# Side-chain replacements in a minibinder against a DUF961 family protein

The target was a DUF961 family protein from Bacillota.

Target sequence: MAKVMKIIPDINKTFGDLMYLGKEDRFLYVDGKKGETPTGAIYKLASSIQGGEVSVYIEGTPKEFGFMSKVSVKDVEITHRAQVSGNFANVITAINAVDIVSVDKNSSNQGNQAPGAK

Starting binder sequence: GPTYKDLEKLIKKLRNIVRDYAEQLSKDDVKEFNEYIDELTKYLKEGDDDKFEEKLEDLLVVAEFDKGMDRDFARLLIKIIKKAMKVMKEIRSQ

Predicted structure:
Amino acid sequence: MAKVMKIIPDINKTFGDLMYLGKEDRFLYVDGKKGETPTGAIYKLASSIQGGEVSVYIEGTPKEFGFMSKVSVKDVEITHRAQVSGNFANVITAINAVDIVSVDKNSSNQGNQAPGAK
Amino acid sequence: GPTYKDLEKLIKKLRNIVRDYAEQLSKDDVKEFNEYIDELTKYLKEGDDDKFEEKLEDLLVVAEFDKGMDRDFARLLIKIIKKAMKVMKEIRSQ
Repeated sequence: MAKVMKIIPDINKTFGDLMYLGKEDRFLYVDGKKGETPTGAIYKLASSIQGGEVSVYIEGTPKEFGFMSKVSVKDVEITHRAQVSGNFANVITAINAVDIVSVDKNSSNQGNQAPGAK
Repeated sequence: GPTYKDLEKLIKKLRNIVRDYAEQLSKDDVKEFNEYIDELTKYLKEGDDDKFEEKLEDLLVVAEFDKGMDRDFARLLIKIIKKAMKVMKEIRSQ
């Protein structure tokens, strides 16, 4: 029986600041044909707390960001599973989220019409 | 009614899906899924319905709970696995 563990982490405590390094588009294949438009992407992000690159899969039309721009991810789920093949076992770790957004776009209040308006 | 030949067709679909996605999967993932499919093929040829169903359930668990990379791939696998489970249950009820 395959074992899979799901983790819903505290995003800030797990990753800290995230900087955009790039992405790899993912496509739907139907009957051997690769779709013309990506259905999601793996985002390569530098995590301050992890001290390196993490890969986060997110469904939906891929977004572009500036290299090393600050981003945040929403609703992260981490999965771990044992991959057993013959006499060998590996642990596979996968990270997914529901969205990714630029932090720089949210660096100011909504103009200044009212205190705390956003 | 449903036959073991229907199961053979469904297993072939699983292998085609893995082949189609090989470019987007890691080598280790492709190897793992092909090994599951090899075992399904073995148990089907041997007529070992219990082990066939157990292996389908194992593969379903992987596909349903590993929501990491390539969710489109997982959805395609789950669809075929569930069809195979239904066909096997119908065969066993005859």

All structures and effects on binding were computed, not measured.

1. The mutant E35K/F65E/G68N ranked lower than the starting binder, which served as the baseline. In helix 3, F65 had rested against target V4 and K6, while E35 and G68 only grazed the target. The mutant could not be placed reliably. A charge in place of the aromatic ring may have cost nonpolar contact, but that replacement was not isolated.

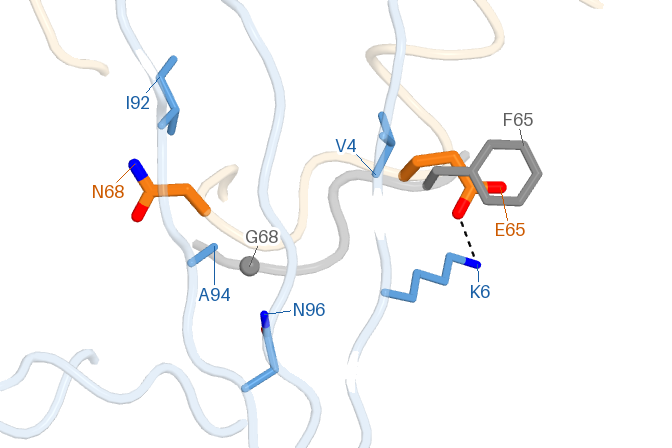
Binder replacements F65E and G68N, with old side chains gray and new ones orange, beside target V4, K6 and N96 in blue. Each close-up shows one of several predicted models, with close polar atoms joined by dashes; the description keeps to bonds found in a majority of the models.

2. D28A/E32D/L76Y was predicted to destabilize the complex strongly. E32, in helix 2, had formed a salt bridge with target R81 and a hydrogen bond with target Q83; D28 and L76 had made only marginal contact. The shorter aspartate might not reach both partners, although no dependable model was available to show this.

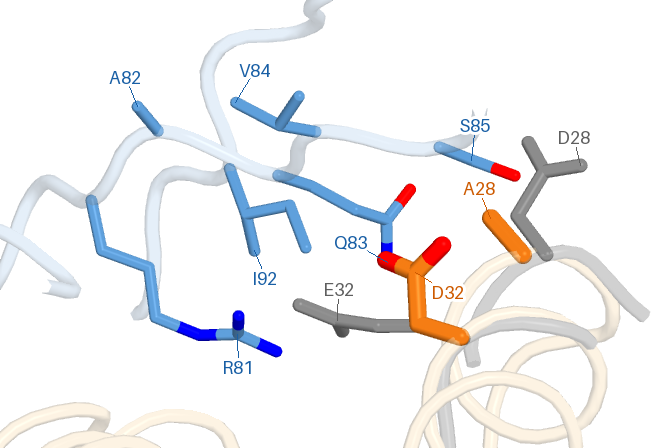
E32D and D28A, overlaid on the earlier pose, near target R81 and Q83.

3. I11L/E46K/V61E/G68A ranked higher and became the baseline. A68, in helix 3, packed against target N96, which glycine had only brushed, while positions 11 and 46 stayed outside the interface. E61 gave up valine's contact with target A2, D58 left target M1, and R71 lost its hydrogen bond to target N96. The added methyl group and alanine's preference for helices may have helped, but the four effects were inseparable.

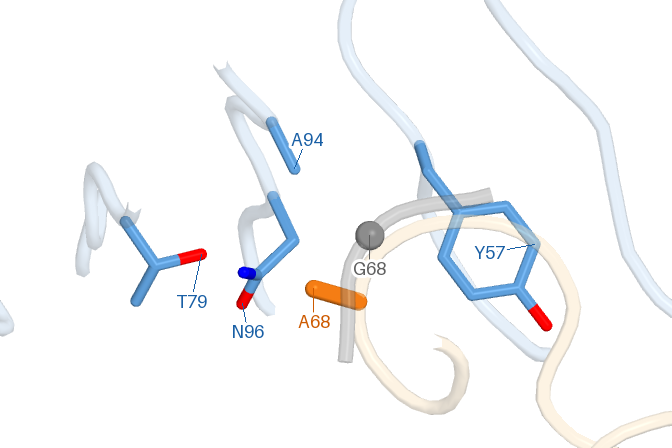
G68A with target Y57, T79, A94 and N96.

4. With Y21Q/E32K/E35M, the binder ranked far below the new baseline. Y21, in helix 1, had lain against target L28 and Y29 and hydrogen-bonded to the latter's backbone. The mutant's placement was uncertain, but losing this ring and putting lysine opposite the positive target R81 were both plausible costs.

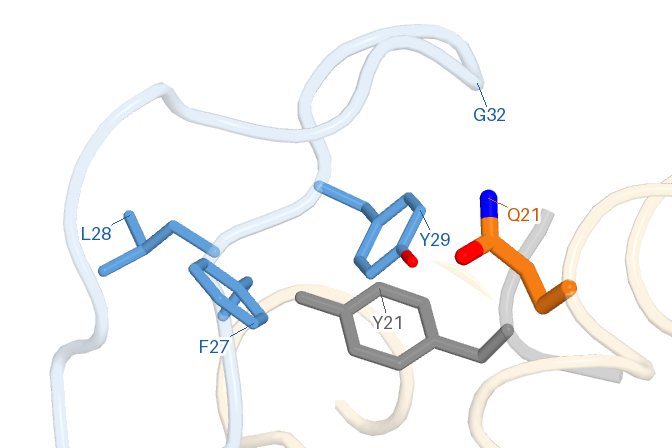
Y21Q beside target F27, L28, Y29 and G32.

5. For Y21F/E32R/E35V/R75A, a large destabilization was predicted, and no clear binding arrangement emerged. The replacements removed the Y21 hydroxyl, reversed the charge facing target R81, and eliminated the helix 4 side chain R75, which had paired with target E59. Any of these could have contributed.

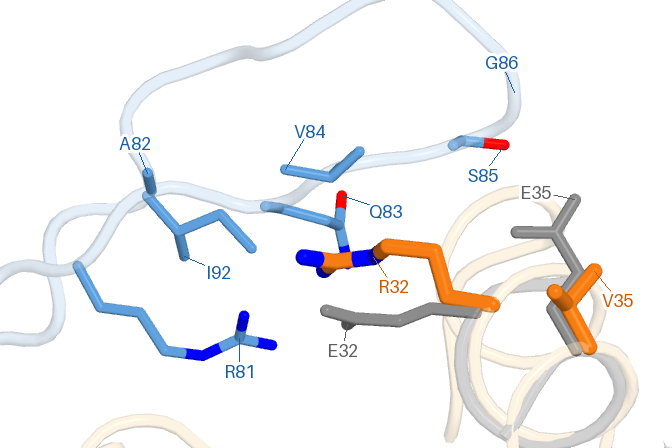
E32R and E35V, overlaid on the earlier pose, near target R81, Q83 and S85.

6. E35D/F65E/L76F ranked lower. In the baseline, F65 lay across target V4, T79, H80, R81, I92 and A94. Of these, glutamate kept only V4, adding a salt bridge to target K6. F76 packed against target L28 while Y21 lost that contact. New salt bridges, including D29 to target R81 and D58 to target K3, apparently did not compensate for the lost packing.

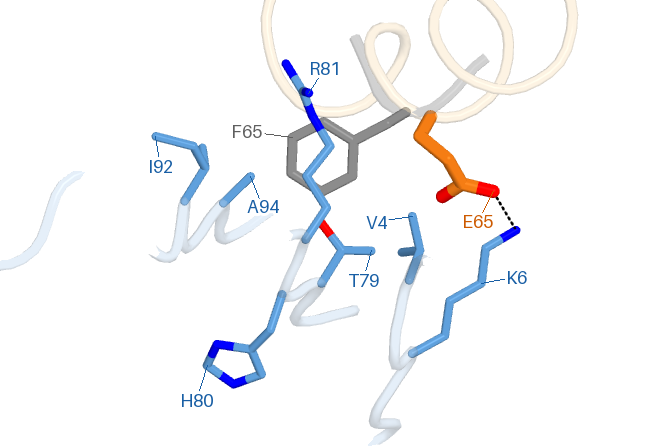
F65E among target V4, K6, T79, R81 and I92.

7. E23F/F65W/D70Q/R75D was predicted to destabilize the complex severely. W65 retained most of phenylalanine's contacts and hydrogen-bonded to target T79, and Q70 bonded to the backbone of target F27. However, F23 lost glutamate's hydrogen bond to target Y29, and D20 separated from target G32. R75D removed a salt bridge to target E59. These polar losses may have outweighed the gains.

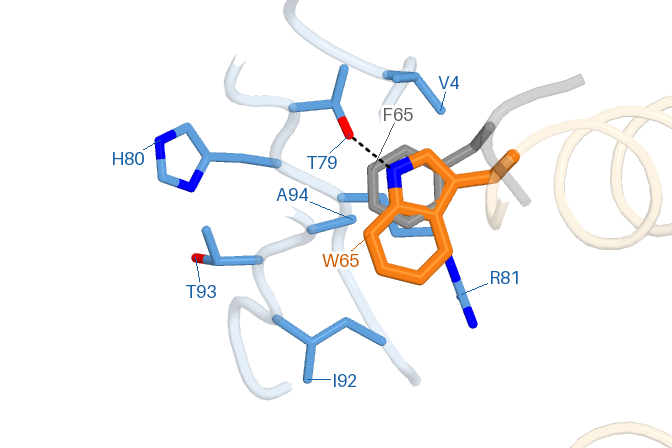
F65W among target V4, T79, R81, I92 and A94.

8. E32L alone ranked far lower, leaving the binder without a well-defined placement. Leucine is similar in size to glutamate but can form neither the salt bridge to target R81 nor the hydrogen bond to target Q83. This suggested that the position depended on its carboxylate more than its bulk.

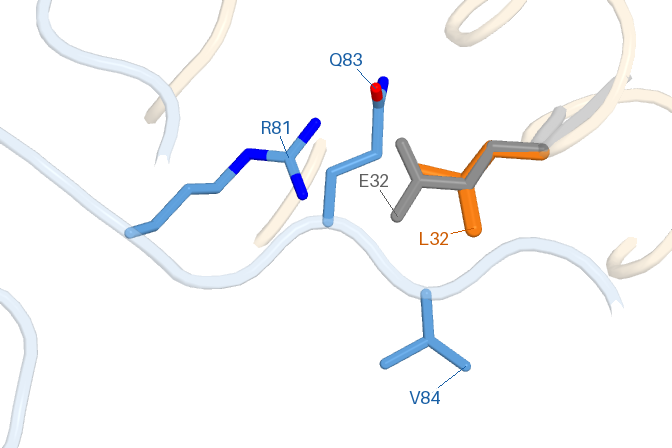
E32L, overlaid on the earlier pose, near target R81, Q83 and V84.

9. The combination D20L/E32W/R71H/R75D fell far below the baseline. L20 still touched target G32 but lost the backbone hydrogen bond, and W32 leaned on target Q83 without glutamate's polar bonds. H71 kept its contacts with target Y57 and hydrogen-bonded to target E59, yet neither position 71 nor 75 retained a salt bridge there. Lost charge pairing was a likely explanation.

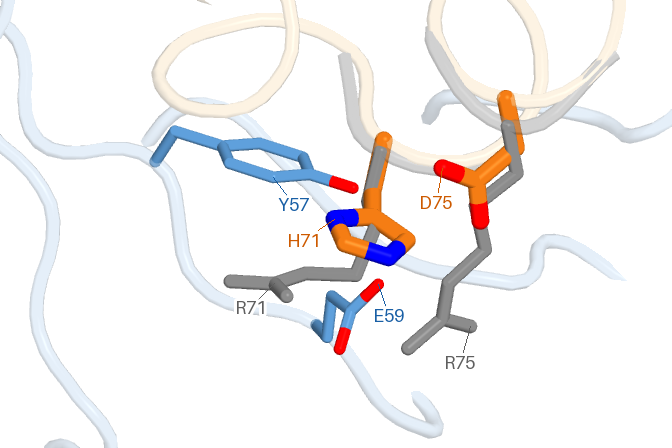
R71H and R75D with target Y57 and E59.

10. Introducing E32N/E35S/F65R/D72N strongly destabilized the predicted complex, whose geometry became uncertain. N32 lacked the charge to pair with target R81, and R65 brought a positive charge to a partly nonpolar patch containing that same arginine. D72 had hydrogen-bonded to target T39, but the effect of neutralizing it could not be separated.

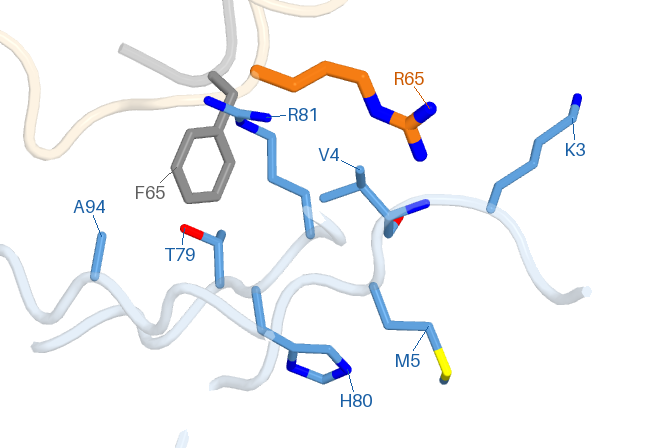
F65R, overlaid on the earlier pose, near target V4, T79, H80 and R81.

11. E35K/F65Y/A68L/R75A ranked lower. Y65 hydrogen-bonded to the backbone of target K3 but no longer reached target I92 or A94, and A75 could not pair with target E59. These losses may have mattered more than the added packing of L68 against target T79 and the new salt bridges from D29 and D66 to target R81.

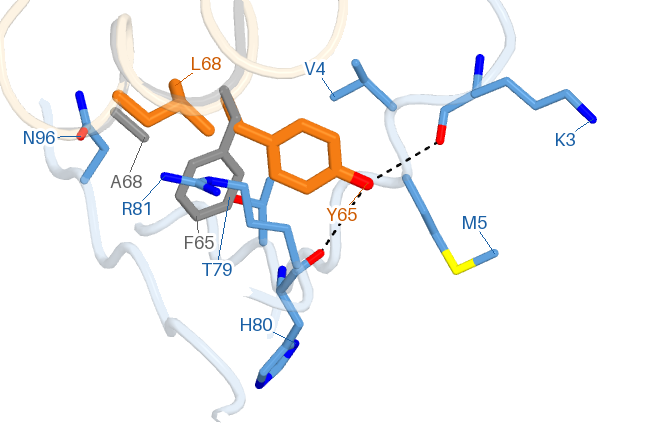
F65Y and A68L with target K3, V4, T79 and N96.

12. For Q24K/D66G/D70P, the prediction was a much less stable complex, with no trustworthy orientation. Q24 had packed against target R26 and Y29 and hydrogen-bonded to the backbone of target F27; both aspartates had been peripheral. Lysine may have disrupted that bond, while glycine could have loosened helix 3 and proline strained the following loop.

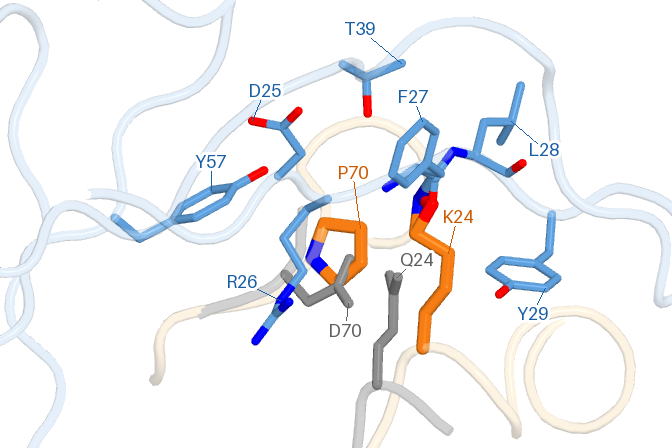
Q24K and D70P near target R26, F27, Y29 and Y57.

13. The single replacement D70S ranked far lower and could not be positioned with confidence. D70, in the loop between helices 3 and 4, had only skimmed target R26 and Y57, so its contacts did not explain the size of the drop. It may have shaped the loop or attracted target R26 from a distance.

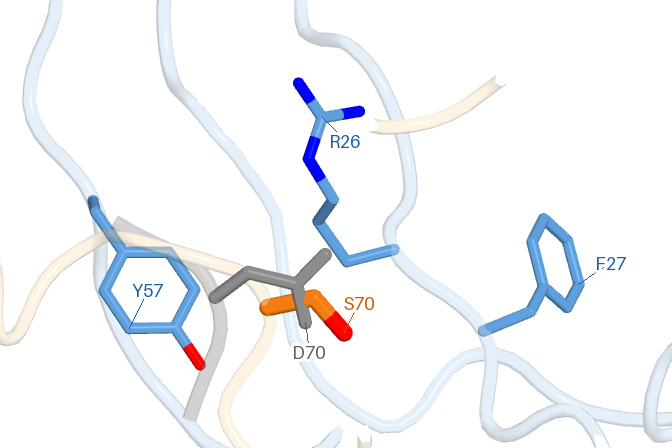
D70S, overlaid on the earlier pose, near target R26, F27 and Y57.

14. M69E was predicted to stabilize the complex and was carried into the baseline. At the end of helix 3, glutamate packed against target A94, as methionine had. An unfavorable approach between D72 and target E59 disappeared, possibly easing repulsion, but the contacts of position 69 itself offered no explanation.

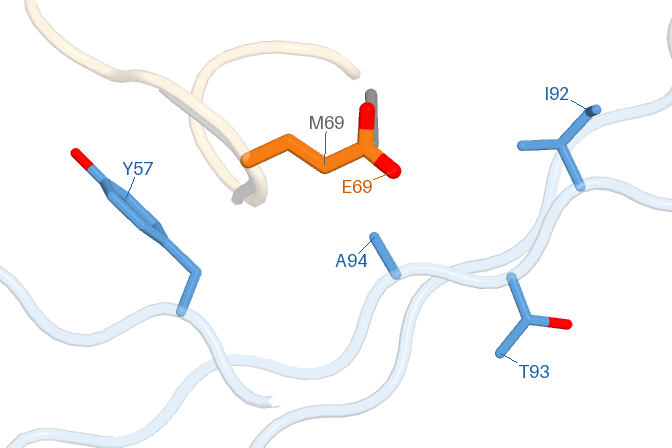
M69E with target Y57, I92, T93 and A94.

15. Against that baseline, E23L/E32M/F65Y/K67R ranked far lower, and its binding mode was unresolved. L23 could not reproduce glutamate's hydrogen bond to target Y29 or its salt bridge to target K34. M32 lacked the carboxylate that had engaged target R81 and Q83, a probable cost given E32L. The roles of Y65 and R67 remained unclear.

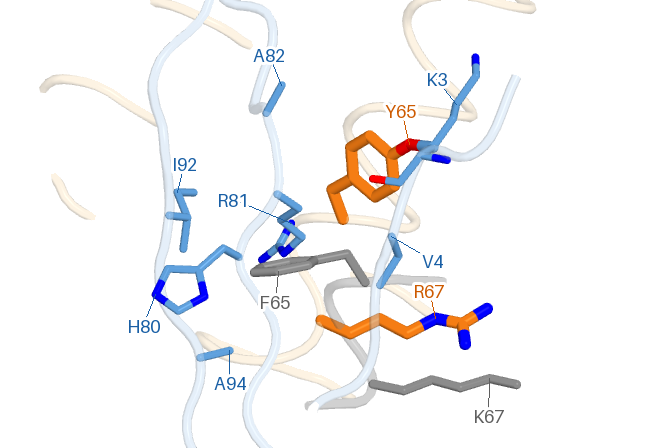
F65Y and K67R near target V4, H80, R81 and I92.

16. F65Y/A68S/E69F/D72N produced a large predicted destabilization. Y65 kept only target V4 from phenylalanine's broad patch, F69 lost the packing against target A94, and N72 lost the hydrogen bond to target T39. A baseline salt bridge between D70 and target R26 also broke. New pairings of D66 with target R81 and K67 with target E77 suggested a shifted, less favorable fit.

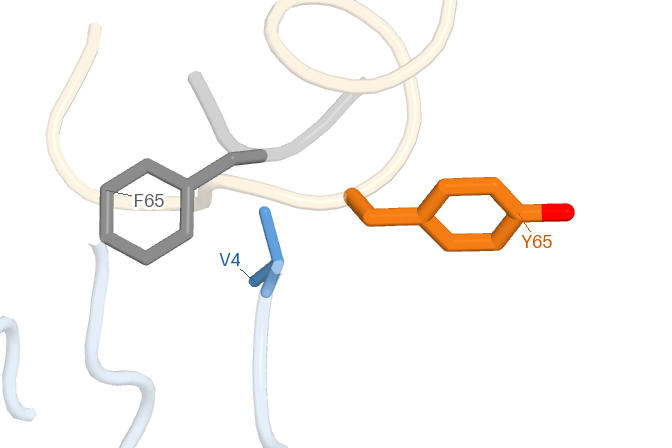
F65Y beside target V4, with the old binder overlaid on the new pose.

17. E35I/L76Q/M85Q ranked higher, and all three replacements were retained. In helix 4, L76 had only grazed target L28 and Y29, whereas Q76 hydrogen-bonded to the backbone of target Y29. Positions 35 and 85 made no persistent target contact before or after. An amide suits exposed backbone groups, making Q76 a plausible contributor, though it was not tested alone.

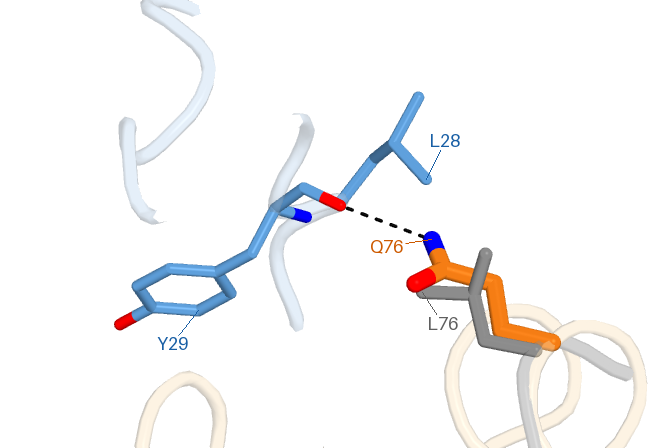
L76Q beside target L28 and Y29.

The best design was mutant 17, which carried I11L, E35I, E46K, V61E, G68A, M69E, L76Q and M85Q. It ranked far higher than the starting binder, and its interface was predicted with confidence.

Final binder sequence: GPTYKDLEKLLKKLRNIVRDYAEQLSKDDVKEFNIYIDELTKYLKKGDDDKFEEKLEDLLEVAEFDKAEDRDFARQLIKIIKKAQKVMKEIRSQ

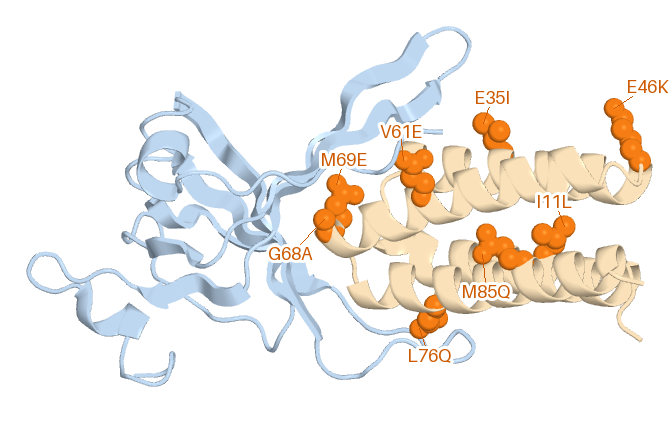
The final complex, with the target pale blue, the binder pale orange and side chains that differ from the start as orange spheres.

Overall, the predictions favored acidic side chains facing the target's interface arginines: glutamate at binder position 32 for target R81 and nearby Q83, and aspartate at 70 for target R26. Single replacements supported both preferences. Evidence from combined replacements favored phenylalanine at 65 across target V4, T79, I92 and A94, and arginines at 71 and 75 near target E59, although only R71 kept that salt bridge in the final model.

The target segment from R26 to K34 was held by side chains offering hydrogen bonds, mostly to its backbone: binder D20, Y21, E23, Q24 and Q76. Alanine at 68 accompanied a gain, and glutamate at 69 produced one alone. The predictions disfavored removing the carboxylate at 32 or 70, and every mutant that shortened E32 or placed a charged or larger aromatic residue at 65 ranked lower. Additional salt bridges elsewhere did not rescue mutants that had lost these central contacts.